# Nanobody design review: muconolactone isomerase domain-containing protein

The target is a muconolactone isomerase domain-containing protein from Actinomycetota.

Target sequence: MLFFVRFDVTQPATVPNADLVETWKREAEAAIGAIEAGAVKHLWKVAGQRVVLAVVDLPTPEDLDRALGGLPIIREMGSGVRTEAVPIYEYTTFAEDLMGGVHGP

Starting nanobody, numbered sequentially along the chain rather than by an antibody scheme: EVQLVESGGGVVQPGGSLRLSCVASRISVGDSQMAWYRQTPGNQRDWLATIMINGYKLYADSVKGRFTVSRDNAKNTVYLQMNSLRPEDTALYYCRDHGYGYWGQGTLVTVSS

Modelled complex:
């Protein structure tokens, strides 16, 4: 099951910039591990913003929550990280369904 | 300085089992994403299994159902239980800390008759 995930990182007023950078280094290593594991299909840093975009492949929404709960940046910067996730699927699957007379929204 | 020391490798028959250990120093295995990899000569290291900080586990399709990653925080150790071993599982096995990017030196597993 695919999810499109957006992470918005806001530096908490109580966290020095150096500590955010150190936490983000550990997050980057975990993200590399998740890419190698096939759980993260695509990962992008938004230029000029503290925003990361991902396509994540996990079996269920609860598996997504469990994986997110393991991320260093969420664990260490929790109140400073907003996470938005939506379920997605291949557009070609949707198009095939349309051609077969199955009409979703 | 972080050190990761793998052990438990050896020679085993096809269908056999082994349990690998990775003992960490100067980090807590419960505070890092920990992973197992393997490598055959002339090839890149292949990812096998990951245990996340919150205990969530991921496996490569090639080992799913045969291998189990676990940890014991009191012993600061990560384990790889390998069951139903095949000759193609013959490799040098590494643990890795994805918190800081450290590697162990590896432990050799040989699966042969």
């Amino acid at each position: 099951m695919l999810f499109f995930v957006r992470f918005d990182v806001t530096q908490p007023a109580t966290v020095p910039n150096a500590d955010l950078v150190e936490t983000w280094k550990r997050e980057a290593e975990a993200a590399i591990g998740a890419i190698e594991a096939g759980a993260v299909k695509h990962l992008w840093k938004v230029a000029g913003q503290r925003v990361v975009l991902a396509v994540v492949d996990l079996p269920t929404p609860e598996d997504l929550d469990r994986a997110l709960g393991g991320l260093p940046i969420i664990r260490e910067m929790g109140s400073g990280v907003r996470t938005e996730a939506v379920p997605i699927y291949e557009y070609t699957t949707f198009a095939e369904d349309l051609m077969g007379g199955v009409h979703g929204p | 300085e972080v050190q990761l020391v793998e052990s438990g490798g050896g020679v085993v028959q096809p269908g056999g089992s082994l349990r690998l250990s990775c003992v960490a120093s100067r980090i807590s295995v419960g505070d890092s994403q920990m992973a197992w990899y393997r490598q055959t000569p002339g090839n890149q290291r292949d990812w096998l299994a990951t245990i996340m900080i919150n205990g969530y586990k991921l496996y490569a399709d090639s080992v799913k159902g045969r291998f189990t990653v676990s940890r014991d925080n009191a012993k600061n150790t990560v384990y790889l239980q390998m069951n139903s071993l095949r000759p193609e599982d013959t490799a040098l096995y590494y643990c890795r800390d994805h918190g800081y990017g450290y590697w162990g030196q590896g432990t050799l597993v040989t699966v042969s008759s």

All structures and effects on binding described here are computed predictions, not measurements.

## Q33M and G101R

With Q33M in CDR1 and G101R in CDR3, the design comes out behind the starting nanobody, the initial reference, in the prediction. In the reference, binder Q33 rests on target A30 and hydrogen bonds to its backbone, while binder G101 only grazes target E29. The mutant cannot be placed reliably on the target, and the effects of the two mutations cannot be separated here.

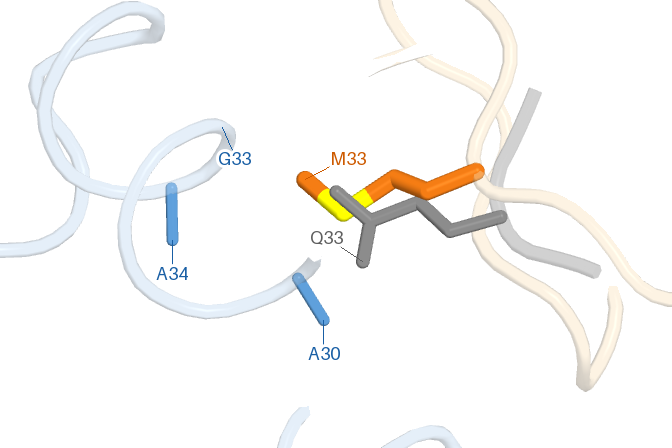
Binder Q33M near target A30, G33 and A34, with the old side chain in gray, the new one in orange and target residues in blue. Each close-up shows one of several predicted models, with close polar atoms joined by dashes; some don't hold up in repeat predictions, and the text doesn't count them.

## Y56F

Y56F, in CDR2, leaves the modelled interface about as good as before. Binder Y56 lies against helical target residues D63, R66 and A67 and hydrogen bonds to D63. Phenylalanine keeps the packing without the bond, which suggests that the hydroxyl adds little. The reference retains tyrosine.

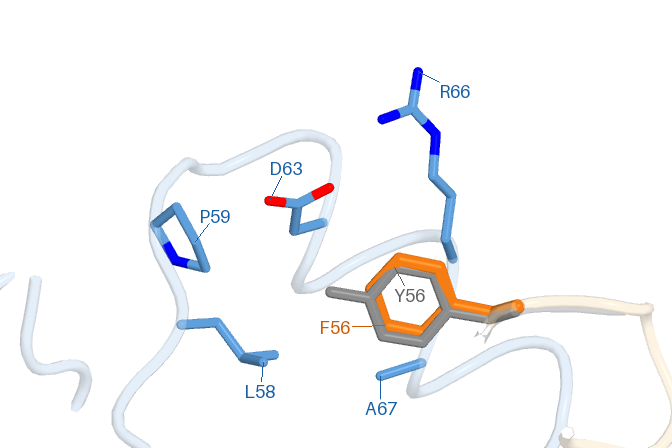
Binder Y56F beside target L58, P59, D63, R66 and A67.

## R96G

The calculation strongly disfavors R96G in CDR3. Binder R96 forms a salt bridge with E29 on a target helix, and with glycine in its place no dependable binding mode emerges. Loss of the charge pair is the likely cause, though glycine may also loosen the loop.

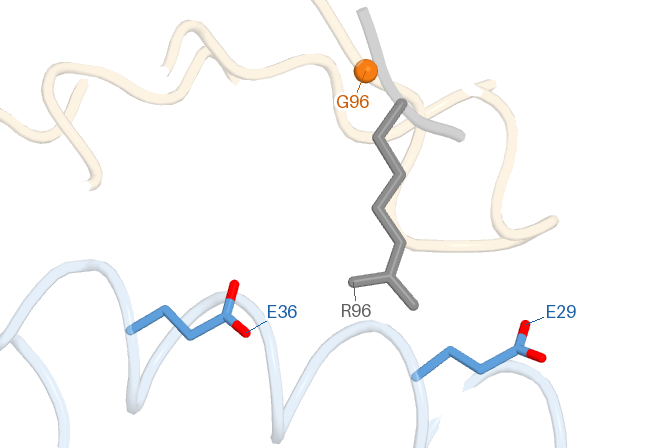
Binder R96G with target E29 and E36.

## Y56E

Y56E is far inferior to the reference by the score. The binder ring that covers target D63, R66 and A67 gives way to a carboxylate, and the position of the nanobody becomes uncertain. Since phenylalanine is tolerated, the probable costs are lost aromatic packing and a negative charge close to target D63.

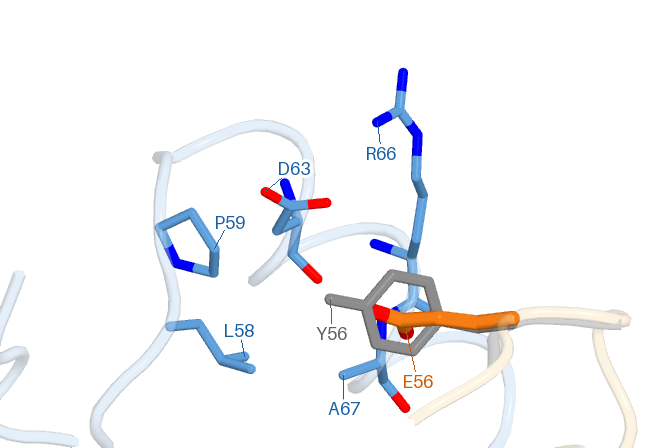
Binder Y56E, laid onto the earlier design's pose, near target D63, R66 and A67.

## I53G and G99Y

The modelled interface improves greatly with I53G in CDR2 and G99Y in CDR3, and this design becomes the reference. Binder G99 only brushes target R26 and E29, whereas Y99 packs against R26 and hydrogen bonds to it. At binder position 53, side-chain packing against target R75 is replaced by a backbone hydrogen bond. Binder D31, in CDR1, also gains a salt bridge and a backbone hydrogen bond to R75. Better engagement of these target arginines plausibly explains the gain, but neither mutation can be credited alone.

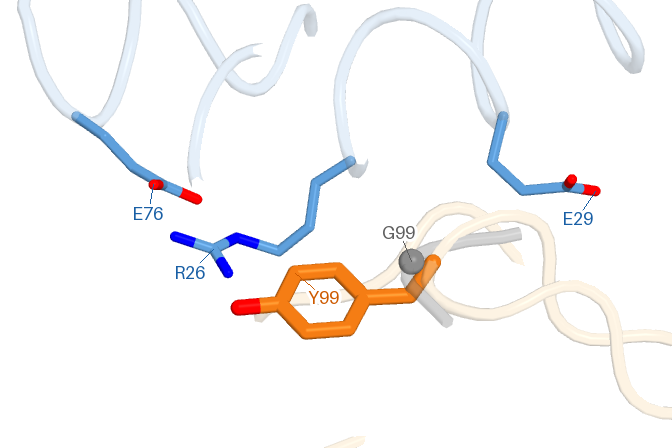
Binder G99Y with target R26, E29 and E76.

## Y99H

Y99H falls behind the new reference in the prediction. Histidine still lies against target R26 but lacks the hydrogen bond that binder Y99 makes there. That is the visible difference, although it does not establish that the position needs such a bond.

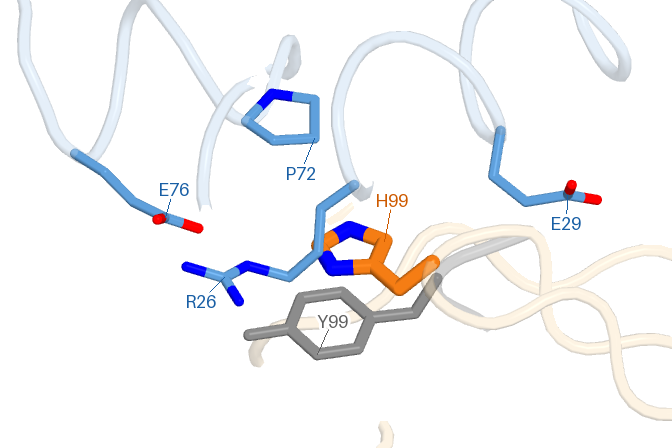
Binder Y99H among target R26, E29, P72 and E76.

## D31Y and Y99M

Together, D31Y and Y99M are disfavored by the calculation. Binder Y31 keeps the backbone hydrogen bond to target R75, packs against R75 and E76 and hydrogen bonds to E76, but gives up the salt bridge. Binder M99 touches target R26 without hydrogen bonding to it. The added contacts apparently do not offset the losses, and either mutation could be responsible.

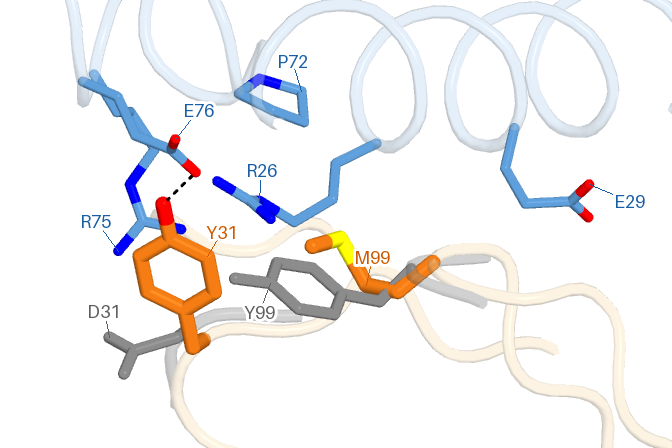
Binder D31Y and Y99M with target R26, E29, P72, R75 and E76.

## Q33M

On its own, Q33M is superior by the score and is carried forward. Binder M33 gives up glutamine's hydrogen bond to the backbone of target A30, but packs against both A30 and target G33. These small residues leave a stretch of helix that probably suits a flexible, nonpolar side chain. The result points to G101R as the liability in the earlier pairing, although the background has changed since then.

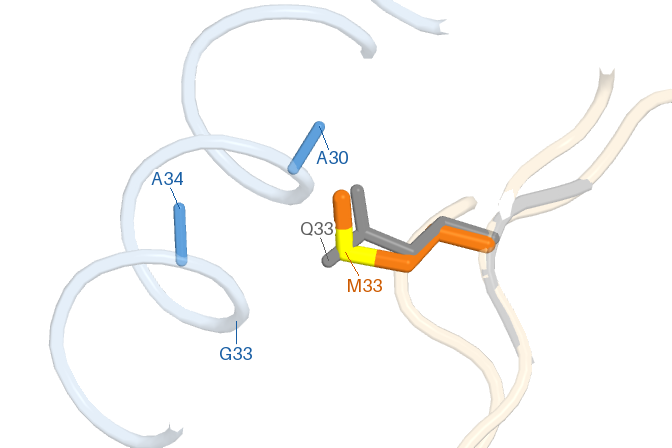
Binder Q33M against target A30, G33 and A34.

## N54D and Y56N

The CDR2 pair N54D and Y56N comes out about level with the reference in the prediction and is not retained. Binder N54 hydrogen bonds to the backbone of target R66 and lies on G69 and G70, while D54 simply packs against R66. Binder N56 loses the tyrosine's contacts and only skims target L58.

Elsewhere, binder M52 leaves target A67 and G70, binder M33 moves from target A30 to A34, and binder L58 and Y99 reach target A37 and P72, respectively. The new packing may compensate for what is lost.

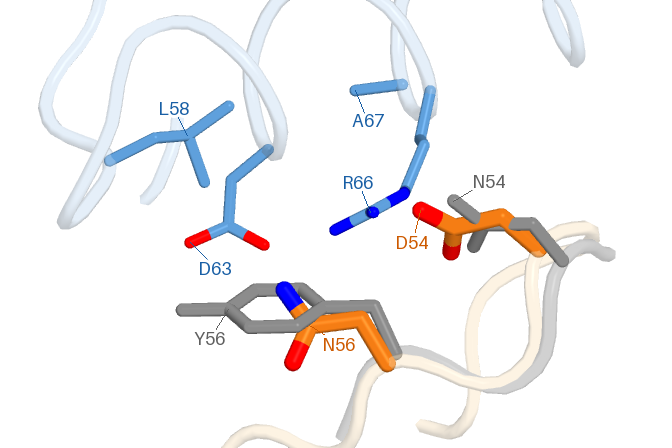
Binder N54D and Y56N near target L58, D63, R66 and A67, with the old binder laid onto the new pose.

## G101L

With G101L in CDR3, the modelled interface deteriorates sharply. Leucine packs against target E29, which glycine hardly reaches, but E29 loses its salt bridge with binder R96 and its hydrogen bond with binder H98. Binder framework residue W47 also comes off target E36, while binder Y99 gains target P72. A bulky side chain here seems to displace the polar partners of E29, a reading that also fits the design containing G101R.

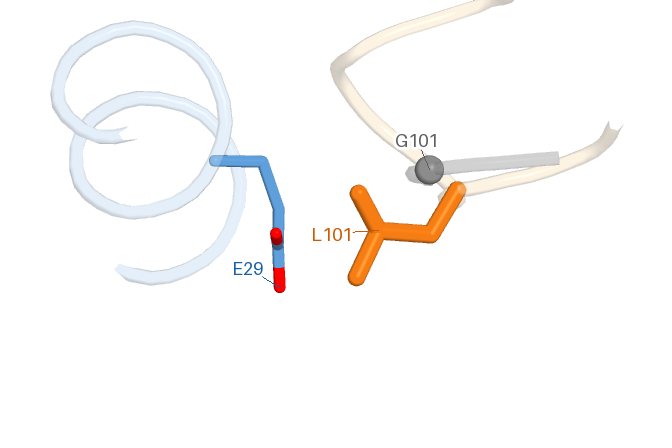
Binder G101L next to target E29.

## Y99S

Y99S is roughly equal to the reference by the score, and tyrosine stays. Binder S99 keeps contact with target R26 without the hydrogen bond. Histidine loses the same bond and fares worse, so the contacts do not explain why serine is tolerated.

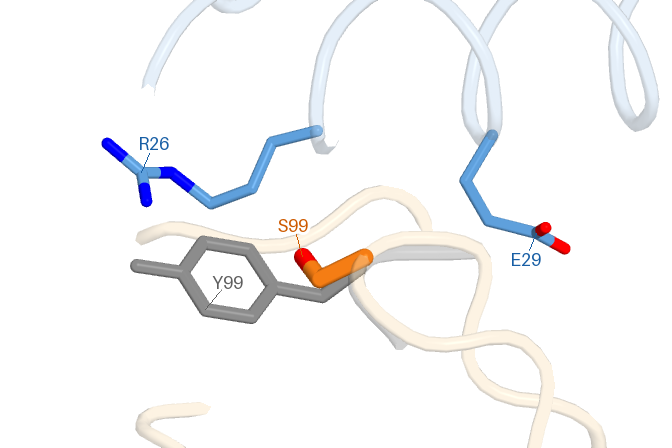
Binder Y99S with target R26 and E29.

## Y56E and Y99V

Combining Y56E with Y99V puts the design far behind in the prediction. In the reference, binder Y56 and Y99 hydrogen bond to target D63 and R26, respectively; the mutant has no trustworthy placement from which to read contacts. Y56E alone has a similar effect in the starting design and may be enough to account for this one, leaving the role of valine unknown.

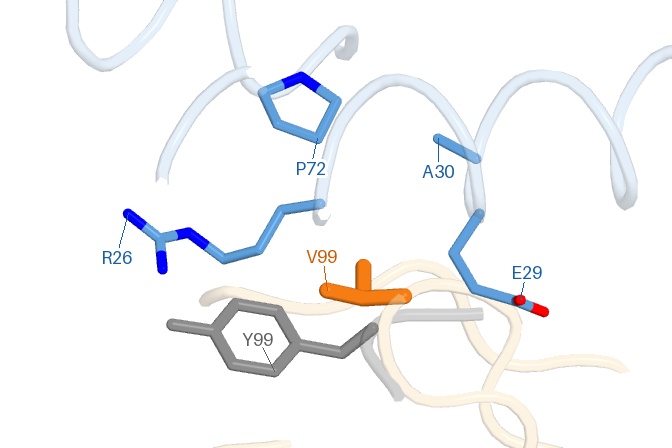
Binder Y99V, laid onto the earlier design's pose, near target R26, E29, A30 and P72.

## Y56R

The calculation disfavors Y56R. Arginine could in principle pair with target D63, but binder R56 leaves that helix and makes only glancing contact with target A39, D57, L58 and P59. Binder M33, M52, L58 and Y99 change contacts just as they do with N54D and Y56N. Because that design holds level, neither the rearrangement nor the loss of the ring fully explains this decline.

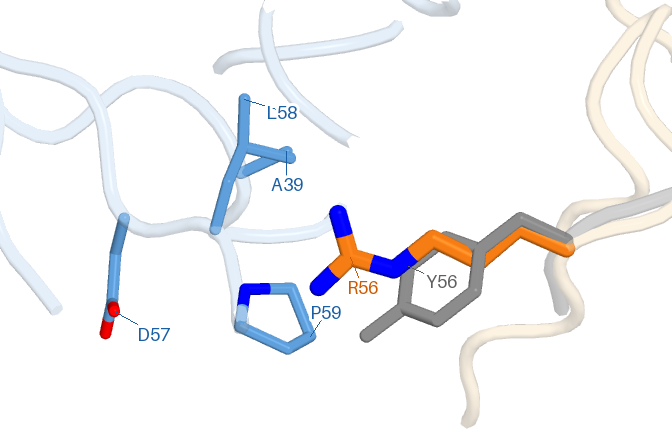
Binder Y56R near target A39, D57, L58 and P59, with the old binder laid onto the new pose.

## G53I

Restoring the starting residue with G53I makes little difference by the score, so glycine remains. In the current reference, binder G53 has only faint contact with target G70 and R75. Isoleucine packs against G70, which binder M52 releases. Binder N54 trades its hydrogen bond to the target R66 backbone and its contact with G69 for packing against R66, and binder M33 and Y56 gain target A34 and L58, respectively.

This might suggest that G99Y supplies the earlier large gain, but Y99S is also neutral in this background, so the credit remains unresolved.

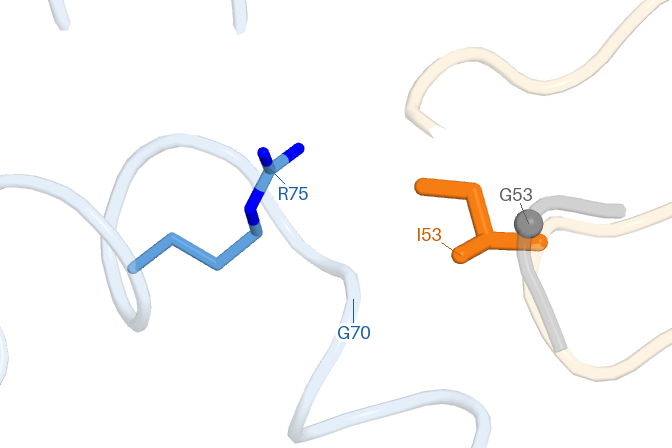
Binder G53I beside target G70 and R75, with the old binder laid onto the new pose.

## N54W

N54W, in CDR2, comes out ahead in the prediction and joins the reference. In place of asparagine's contacts with the target R66 backbone, G69 and G70, binder W54 spans target L58 on a strand and R66 and A67 on a helix, and hydrogen bonds to D63. The indole probably suits this patch because it combines a broad nonpolar face with a hydrogen bond donor.

Binder M33, T50 and Y56 gain packing against target A34, A37 and L58, respectively. The design is favored even though binder D31 loses its salt bridge to target R75, and binder M33 and M52 leave target A30 and A67.

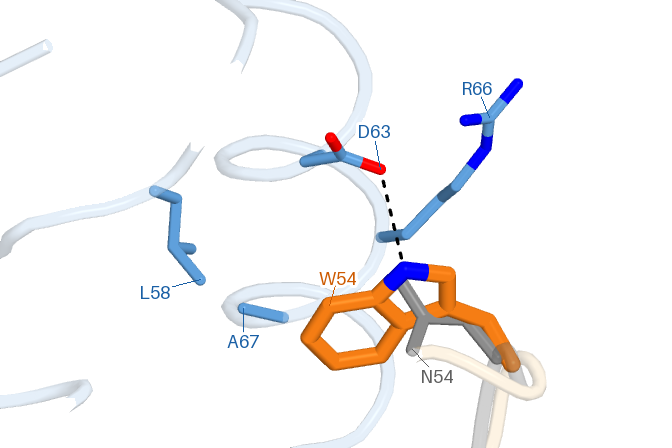
Binder N54W with target L58, D63, R66 and A67, the old binder laid onto the new pose.

## Y99Q

The modelled interface deteriorates with Y99Q. In this reference, binder Y99 packs against target R26 and P72, and its hydrogen bond now goes to target E76. Glutamine scarcely reaches target R26 and E29. The lost packing may contribute, since the tolerated serine keeps contact with R26, but histidine shows that this contact alone is not sufficient.

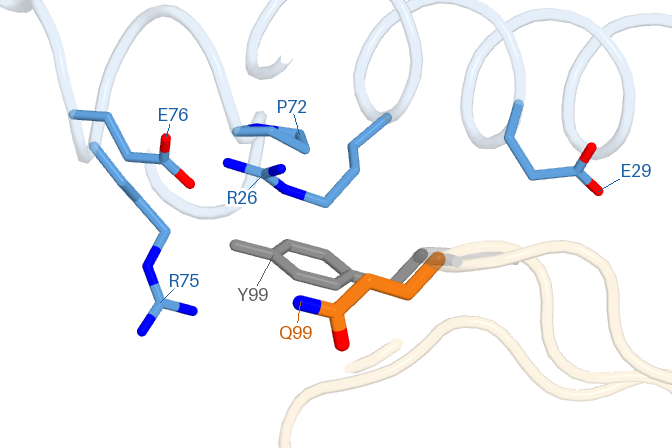
Binder Y99Q among target R26, E29, P72, R75 and E76.

## Q33M, I53G, N54W and G99Y together

The best design overall carries Q33M, I53G, N54W and G99Y. It is far superior to the starting nanobody by the score, and its interface is predicted with confidence.

Final sequence: EVQLVESGGGVVQPGGSLRLSCVASRISVGDSMMAWYRQTPGNQRDWLATIMGWGYKLYADSVKGRFTVSRDNAKNTVYLQMNSLRPEDTALYYCRDHYYGYWGQGTLVTVSS

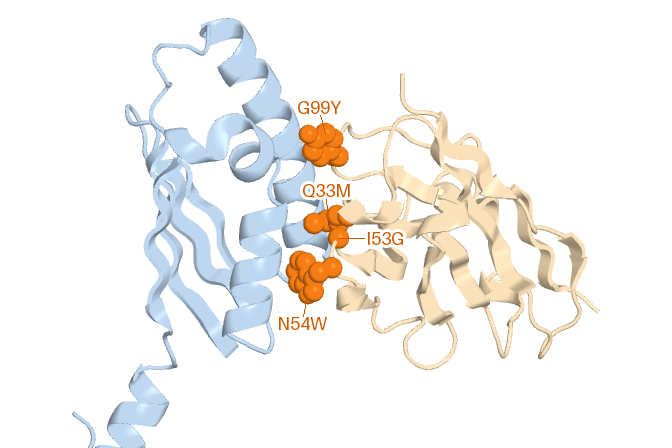
The whole final complex, with the target in pale blue, the binder in pale orange and the side chains that differ from the start as orange spheres.

## What the predictions favor against this target

The predictions favor polar partners for target E29: a salt bridge from binder R96 and hydrogen bonds from binder H98, with glycine at binder position 101 apparently leaving them room. Further along that target helix, they favor nonpolar packing by binder M33 on target G33 and A34. Binder Y37, W47, T50 and L58 cover target E36 and A37, and binder Y100 lies on target R26, though these positions, like H98, are untested by mutation.

At the target patch formed by L58, D63, R66 and A67, the favored arrangement is tryptophan at binder position 54, with an aromatic residue at 56 alongside it on target L58 and P59. At binder position 99, tyrosine reaches target R26, P72 and E76; serine holds level where tried, while histidine and glutamine fall behind. Binder position 53 accepts glycine or isoleucine, and binder D31 holds target R75 through a backbone hydrogen bond.

The changes most clearly disfavored are removing binder R96, adding bulk at 101 and placing glutamate at 56, with arginine at 56 a lesser liability.